# Substitutions in a nanobody against a MarR-type protein

The target is an HTH marR-type domain-containing protein from Flavobacteriales.

Target sequence: MKDIKDLFESCLYFSTGLLFREINTLAEINFAPLGLTPSYAFLLMIIHDKKEITTGDAANLIGLSASTITRLADKLIIRNLINRRQEGRNIFLTTTDELTDFIPKVKTCWEQLGVDYTNVLGEDYVNTLKSAINLANKKF

Starting nanobody, numbered sequentially along the chain: QVQLVESGGALVQPGGSLRLSCAASGFTLSTGLTRWYRQAPGKEREWVAGMLYDGSYTSYEDSVKGRFTISRDDARNTVYLQMNSLKPEDTAVYYCNVVYKKEYWGQGTQVTVSS

A model of the two together, with the target as the first chain:
């Protein structure tokens, strides 16, 4: 291959990685005022929605390791946004009253992220990408 | 048996300083996540500060940032809340809290800030 750009464009692995990094940059900008990175925000939304979830189930849902979820959770716990409870062998991450008041701010940041990448890509193209990506994810 | 015992609450003048202590028995503080809460008369208990088990990260409620510092002495198995530039609105019962396998609470210590 004579040009490395051709390699990136011919390989789904590299091309999706580049797109993710661009969208992630926008996400980091949107969540920074809350003192969060995007992974923290996603974990908070899941815990709020489920009321409680095991560390293992949160890891599977987000696509991160259990040790990563534990490190994220520890920081959220000391900020009083979530709590942790062990019952037998299961460790549950649980919602707090403070999270209920905080979650609308998180949701506003997610909405603005959508506006930001739609301004870059265009609404029709975003919808096409979402459809294609969701179909591809269902095959794995 | 796990116990948390707060001490150091007092009556202080506005602008003064106070150091609260929370001595733990029945477990080692450095294995848990430590927090301070407070409850003013007629109000709900509110979070004040927190610290990771290894002390590498601390966080504070906005109204106390720059005035309060959470710290720990592992040799004494004790967590502290250093409170500077105290205001009348800091008047409350202060509670030590630990998240380990379960959540544990102390009995509280009264802080009163008035002229």
């Amino acid at each position: 291959m004579k040009d490395i750009k051709d390699l990136f464009e011919s390989c789904l692995y590299f091309s999706t990685g580049l797109l993710f990094r661009e969208i992630n940059t926008l996400a980091e900008i949107n969540f920074a005022p809350l003192g969060l990175t995007p992974s923290y925000a996603f974990l908070l939304m899941i815990i709020h929605d489920k009321k409680e979830i095991t560390t293992g189930d949160a890891a599977n849902l987000i696509g991160l390791s259990a040790s990563t979820i534990t490190r994220l959770a520890d920081k959220l716990i000391i900020r009083n946004l979530i709590n942790r409870r062990q019952e037998g062998r299961n460790i549950f991450l649980t919602t707090t009253d403070e999270l209920t008041d905080f979650i609308p701010k998180v949701k506003t940041c997610w909405e603005q992220l959508g506006v930001d990448y739609t301004n870059v890509l265009g609404e029709d193209y975003v919808n096409t990408l979402k459809s294609a990506i969701n179909l591809a994810n269902k095959k794995f | 048996q796990v116990q948390l015992v707060e001490s150091g609450g007092a009556l202080v003048q506005p602008g003064g300083s106070l150091r609260l202590s929370c001595a733990a028995s029945g477990f080692t503080l450095s294995t848990g996540l430590t927090r301070w809460y407070r409850q003013a008369p007629g109000k709900e208990r509110e979070w004040v500060a927190g610290m990771l088990y290894d002390g590498s990260y601390t966080s504070y409620e906005d109204s106390v940032k720059g005035r309060f510092t959470i710290s720990r002495d592992d040799a004494r198995n004790t967590v502290y809340l250093q409170m500077n530039s105290l205001k009348p609105e800091d008047t409350a019962v202060y509670y030590c809290n630990v998240v380990y396998k379960k959540e544990y609470w102390g009995q509280g210590t009264q802080v009163t800030v008035s002229s």

Every structure and outcome here is a computational prediction, not an assay result.

## CDR2 and the base of CDR3

Q: Is the Y57→P + Y100→V variant predicted to enhance binding to the target?

A: No, it reduces predicted binding sharply, leaving no reliable complex. The binder's Y57, in CDR2, rests against target helix residues K75 and I78, while its Y100, in CDR3, only grazes target R84. Proline removes a broad ring and constrains the backbone, which could be costly, but this step cannot separate the two substitutions.

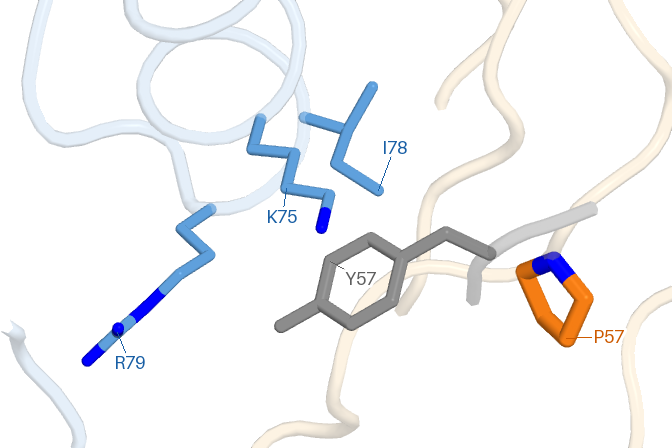
Y57→P overlaid on the earlier pose near target K75, I78 and R79, with the old side chain gray, the new one orange and target residues blue. These views use one predicted model apiece and draw its polar contacts as dashes; the description keeps to bonds found in a majority of the models.

Q: Would G50→L hurt the binder's modelled grip on the target?

A: Yes, it would weaken it greatly, and the model cannot place the binder with confidence. G50, in CDR2, just reaches target I78, which several binder side chains already surround. Glycine probably leaves room that I78 needs.

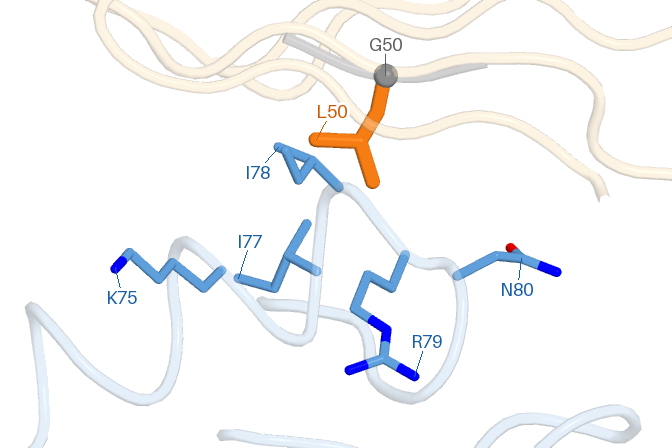
G50→L overlaid on the earlier pose near target I77, I78 and R79.

## The target's strand and the helix beside it

Q: Does K101→D weaken predicted binding?

A: No, it strengthens it, and this variant becomes the running best. CDR3 position 101 keeps its backbone-to-backbone hydrogen bond with target Q86 and loses the lysine's packing against that residue, so the contacts don't explain the gain. A negative charge may better suit a target strand that carries R84 and R85, although no salt bridge appears.

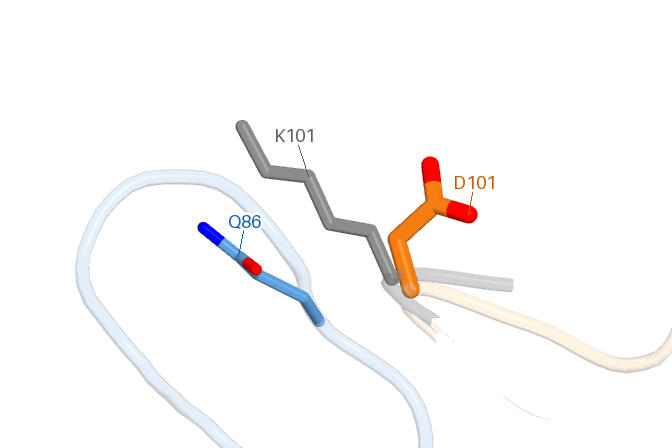
K101→D beside target Q86.

Q: Is the Y53→R + D101→K variant expected to bind more tightly than the running best?

A: No; predicted binding is weaker. In CDR2, Y53 only brushes target D74. Arginine forms a salt bridge there but also sits near the like charge of target R84. Meanwhile, the restored K101 lacks the backbone bond to target Q86. That reversal could account for the loss, so the arginine's own effect is unclear.

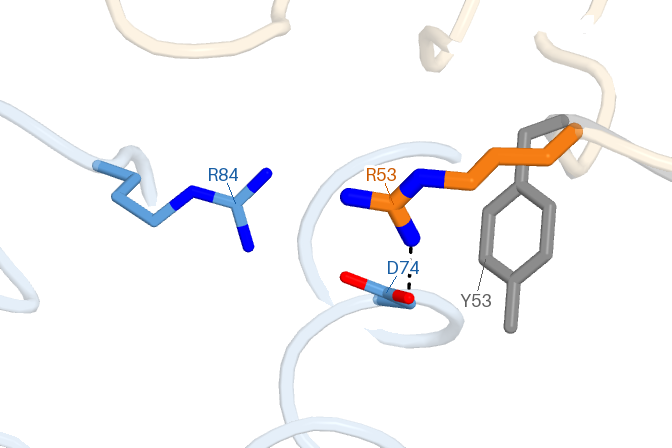
Y53→R with target D74 and R84.

Q: What consequence does R35→K + E103→S have for modelled binding?

A: It becomes weaker. R35, in CDR1, lies against target I77 and I78 and hydrogen-bonds to both the I77 backbone and N83. Lysine keeps the backbone bond but trades N83 for N80 and stops packing against I77. In CDR3, serine gives up E103's faint contact with target N83. Arginine's branched tip may bridge helix and strand better, though either substitution could be responsible.

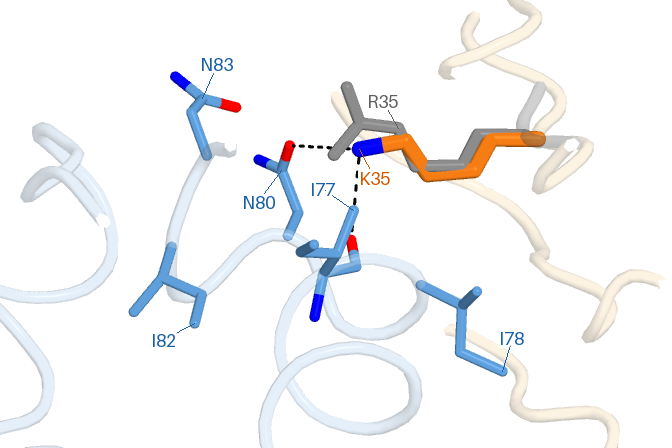
R35→K among target I77, I78, N80 and N83.

## Around target I78 and R79

Q: Is S59→A likely to make the binder stickier?

A: No, binding is likely unchanged, and the running best keeps its serine. S59, in CDR2, skims target I78 and R79, while alanine settles against R79. The hydroxyl seems to contribute little.

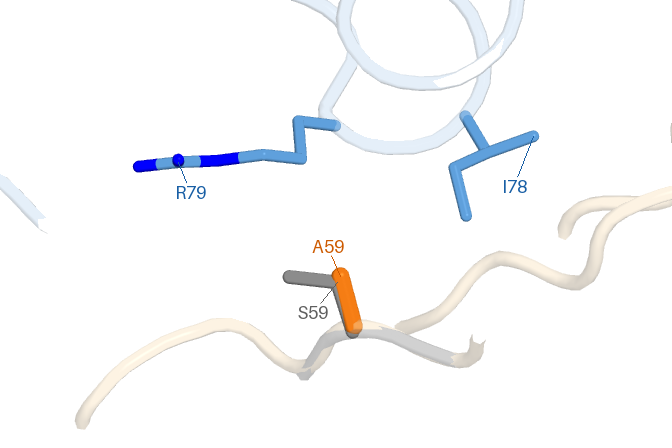
S59→A next to target I78 and R79.

Q: Does the L33→Q + G50→M variant enhance computed binding?

A: No, it reduces it severely, and no dependable pose emerges. L33, in CDR1, covers target D74, I77 and I78. Glutamine brings a polar amide to that largely greasy patch, while methionine fills the space glycine left open. Both are plausible liabilities.

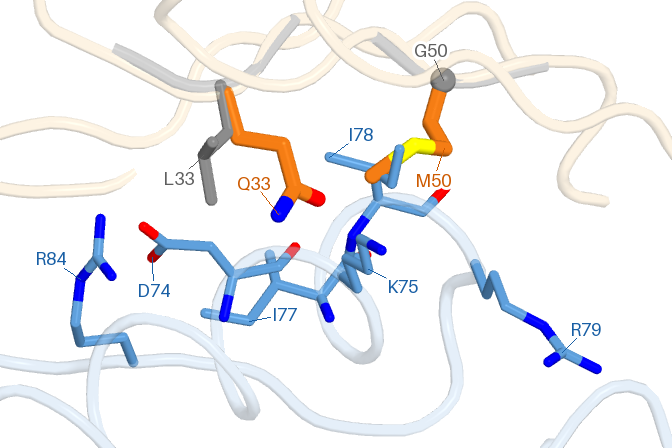
L33→Q + G50→M overlaid on the earlier pose near target D74, I77 and I78.

Q: Would L33→H + D101→K hurt the binder's predicted grip?

A: Yes, it would weaken it drastically, with no trustworthy placement of the binder. Histidine's small polar ring may be a poor cover for target I77 and I78. The variant also undoes the favorable aspartate facing target Q86, so histidine cannot take all the blame.

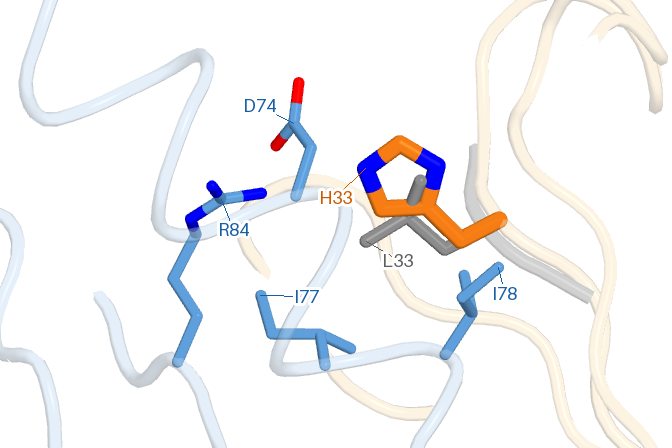
L33→H with target D74, I77, I78 and R84.

Q: Does S59→R + K102→L weaken modelled binding?

A: Yes, it does. The binder's R59 leans on target R79, pairing two positively charged residues. In CDR3, leucine loses K102's light contact with target R84, and the neighboring D101 loses its backbone bond to target Q86. A disturbed CDR3 is one possible cause, but neither substitution is tested alone.

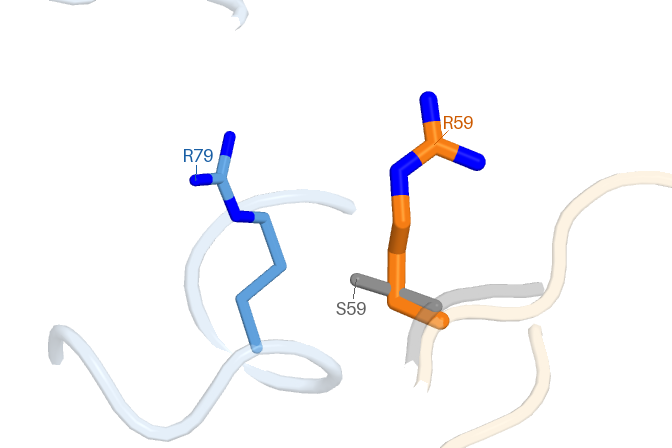
S59→R beside target R79.

Q: Is the G50→T variant predicted to bind more tightly than the running best?

A: No; predicted binding is far weaker, and the binder's placement becomes uncertain. Threonine is smaller and more polar than leucine, yet fares similarly. This suggests that even a modest side chain crowds target I78, or that the binder's backbone needs glycine here.

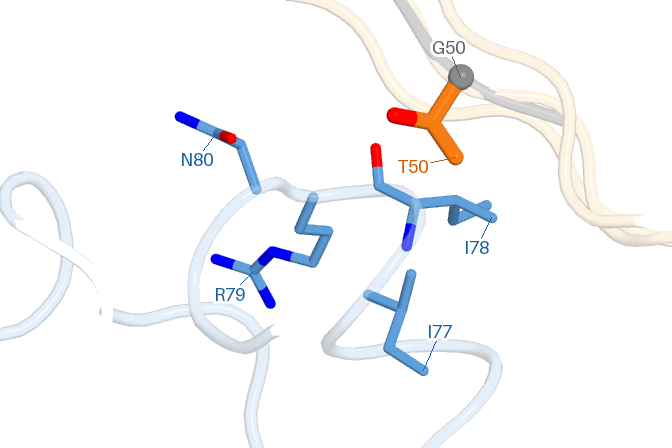
G50→T overlaid on the earlier pose near target I77, I78, R79 and N80.

## CDR3 along the strand

Q: What consequence does D101→K + E103→L have for computed binding?

A: It becomes weaker. The contacts alone don't show why: K101 keeps the backbone bond to target Q86, and L103 makes fuller contact with target N83 than glutamate did. The pair does remove two negative charges and add a positive one beside an arginine-bearing strand, which fits the charge preference suggested by K101→D.

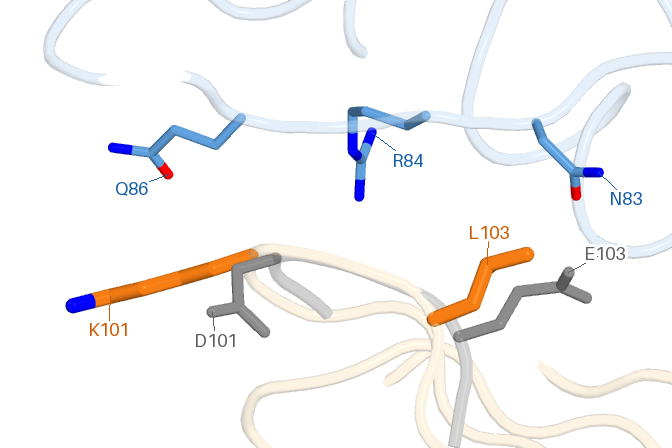
D101→K + E103→L along target N83, R84 and Q86.

## The helix face at D74, I77 and I78

Q: Is L33→K likely to make the binder stickier?

A: No, likely far less sticky, and the model finds no convincing complex. Lysine could in principle pair with target D74. However, it also brings a charge next to target I77 and I78 and near R84, probably a poor exchange for leucine's nonpolar surface.

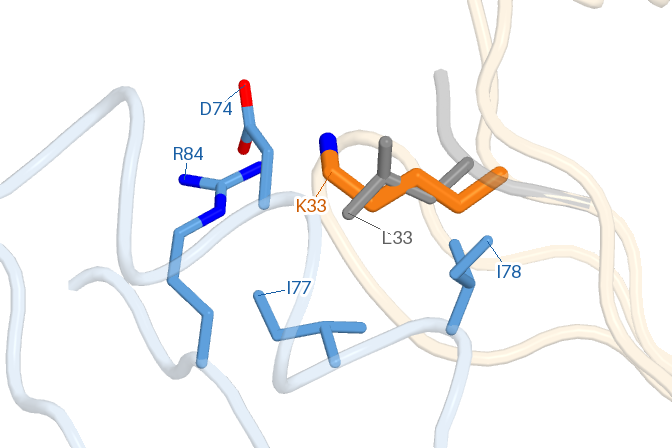
L33→K with target D74, I77, I78 and R84.

Q: Does the L33→I variant enhance predicted binding?

A: No, it reduces it. Isoleucine still contacts target D74, I77 and I78, but the binder's L52 loses contact with target K75. Branching closer to the backbone may shift how the binder sits on the helix, so shape appears to matter alongside hydrophobicity.

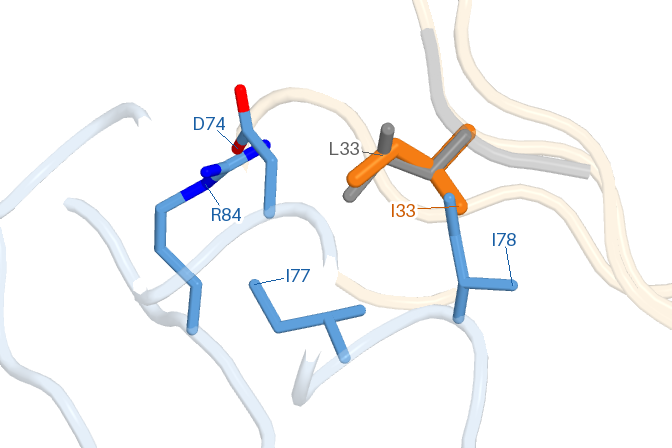
L33→I against target D74, I77 and I78.

Q: Would G50→N + Y100→E hurt the binder's modelled grip?

A: Yes, it would weaken it greatly, leaving the pose unresolved. Glutamate replaces a ring that only grazed target R84, and asparagine adds bulk beside target I78. The earlier single substitutions at G50 suggest that asparagine could be enough to cause this, leaving the glutamate's effect unknown.

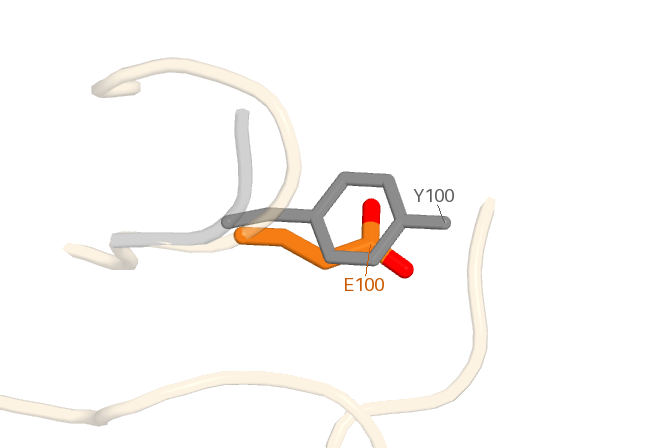
Y100→E overlaid on the earlier pose, with no target residue close enough to draw.

Q: Does L33→N weaken computed binding?

A: Yes, by a wide margin, and no credible pose remains. Asparagine is near leucine in size but ends in a polar amide. It presumably offers too little nonpolar surface to target I77 and I78.

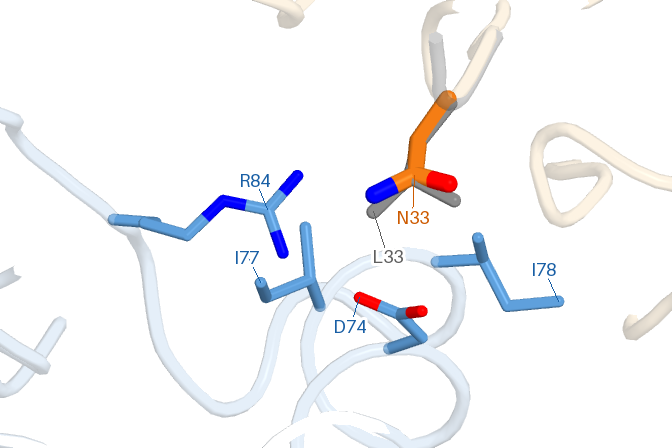
L33→N overlaid on the earlier pose near target D74, I77, I78 and R84.

## Positions 59 and 33 along the helix

Q: Is the S59→F variant expected to bind more tightly than the running best?

A: No, predicted binding is essentially unchanged, so the substitution is not kept. Phenylalanine lies against target R79, as alanine did. With small and large side chains performing alike, binder position 59 looks like a roomy edge of the interface.

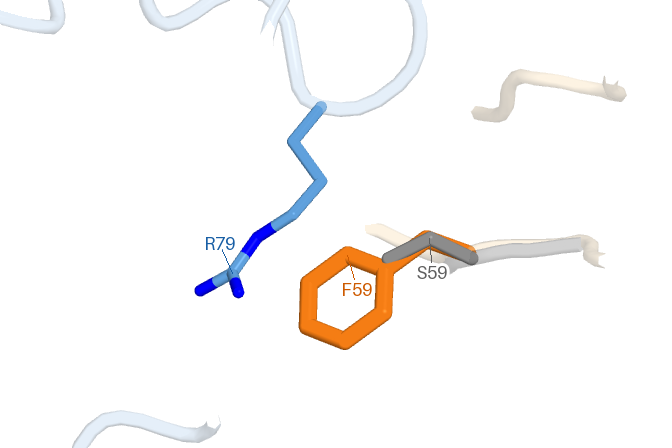
S59→F beside target R79.

Q: What consequence does L33→Y + S59→A have for predicted binding?

A: It becomes stronger, and both substitutions enter the running best. Y33 keeps leucine's contacts with target D74, I77 and I78, adds a hydrogen bond to D74 and reaches R84. A59 only skims target I78 and R79. Since S59→A alone made no clear difference, tyrosine is the likely source of the gain, supplying both a broad nonpolar ring and a polar tip.

The surrounding contacts shift too. The binder's Y53 gains a hydrogen bond to target D74, Y57 reaches target R79, and V99 moves from target I77 to R84. The binder's R35 no longer packs against I77, nor its L52 against K75.

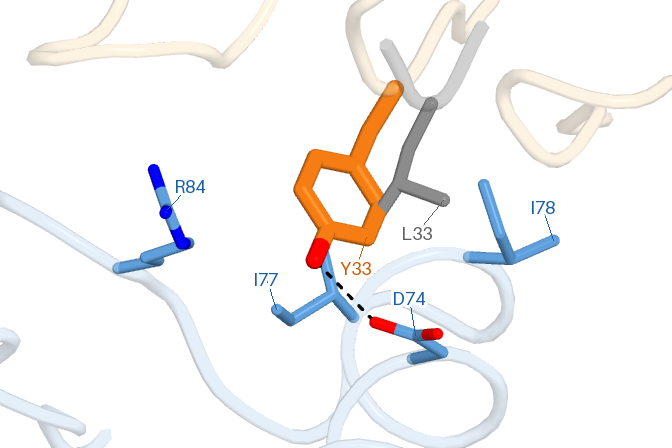
L33→Y with target D74, I77, I78 and R84.

## What this target wants from a binder

The best design overall carries L33→Y + S59→A + K101→D. It is predicted to bind far better than the starting nanobody, with moderate confidence in the modelled interface.

Final sequence: QVQLVESGGALVQPGGSLRLSCAASGFTLSTGYTRWYRQAPGKEREWVAGMLYDGSYTAYEDSVKGRFTISRDDARNTVYLQMNSLKPEDTAVYYCNVVYDKEYWGQGTQVTVSS

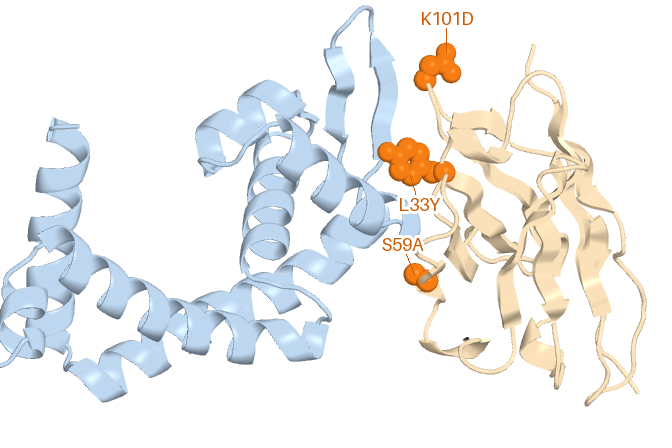
The final complex, with the target pale blue, the binder pale orange and side chains that differ from the start as orange spheres.

The predictions favor aromatic and nonpolar cover for the target helix around I77 and I78, supplied by the binder's Y33, W47, L52 and Y57. Hydrogen bonds ring that core: binder Y33 and Y53 bond to target D74, Y37 to N80, W47 to the I78 backbone, and R35 to the I77 backbone and N83. Of these binder residues, Y37, W47 and L52 are never varied, and R35, Y53 and Y57 change only in pairs, so their importance is inferred mainly from the structure.

Along the target strand, the predictions favor aspartate over lysine at binder position 101, whose backbone pairs with Q86. The final model also has a backbone hydrogen bond between binder Y100 and target R84, and a hydrogen bond from E103 to target N83.

At binder position 33, the predictions favor tyrosine, then leucine, and disfavor isoleucine and especially lysine or asparagine. They favor keeping glycine at 50, where every variant carrying a side chain fares far worse. Position 59 accepts serine, alanine or phenylalanine, and extra contact there brings no predicted benefit.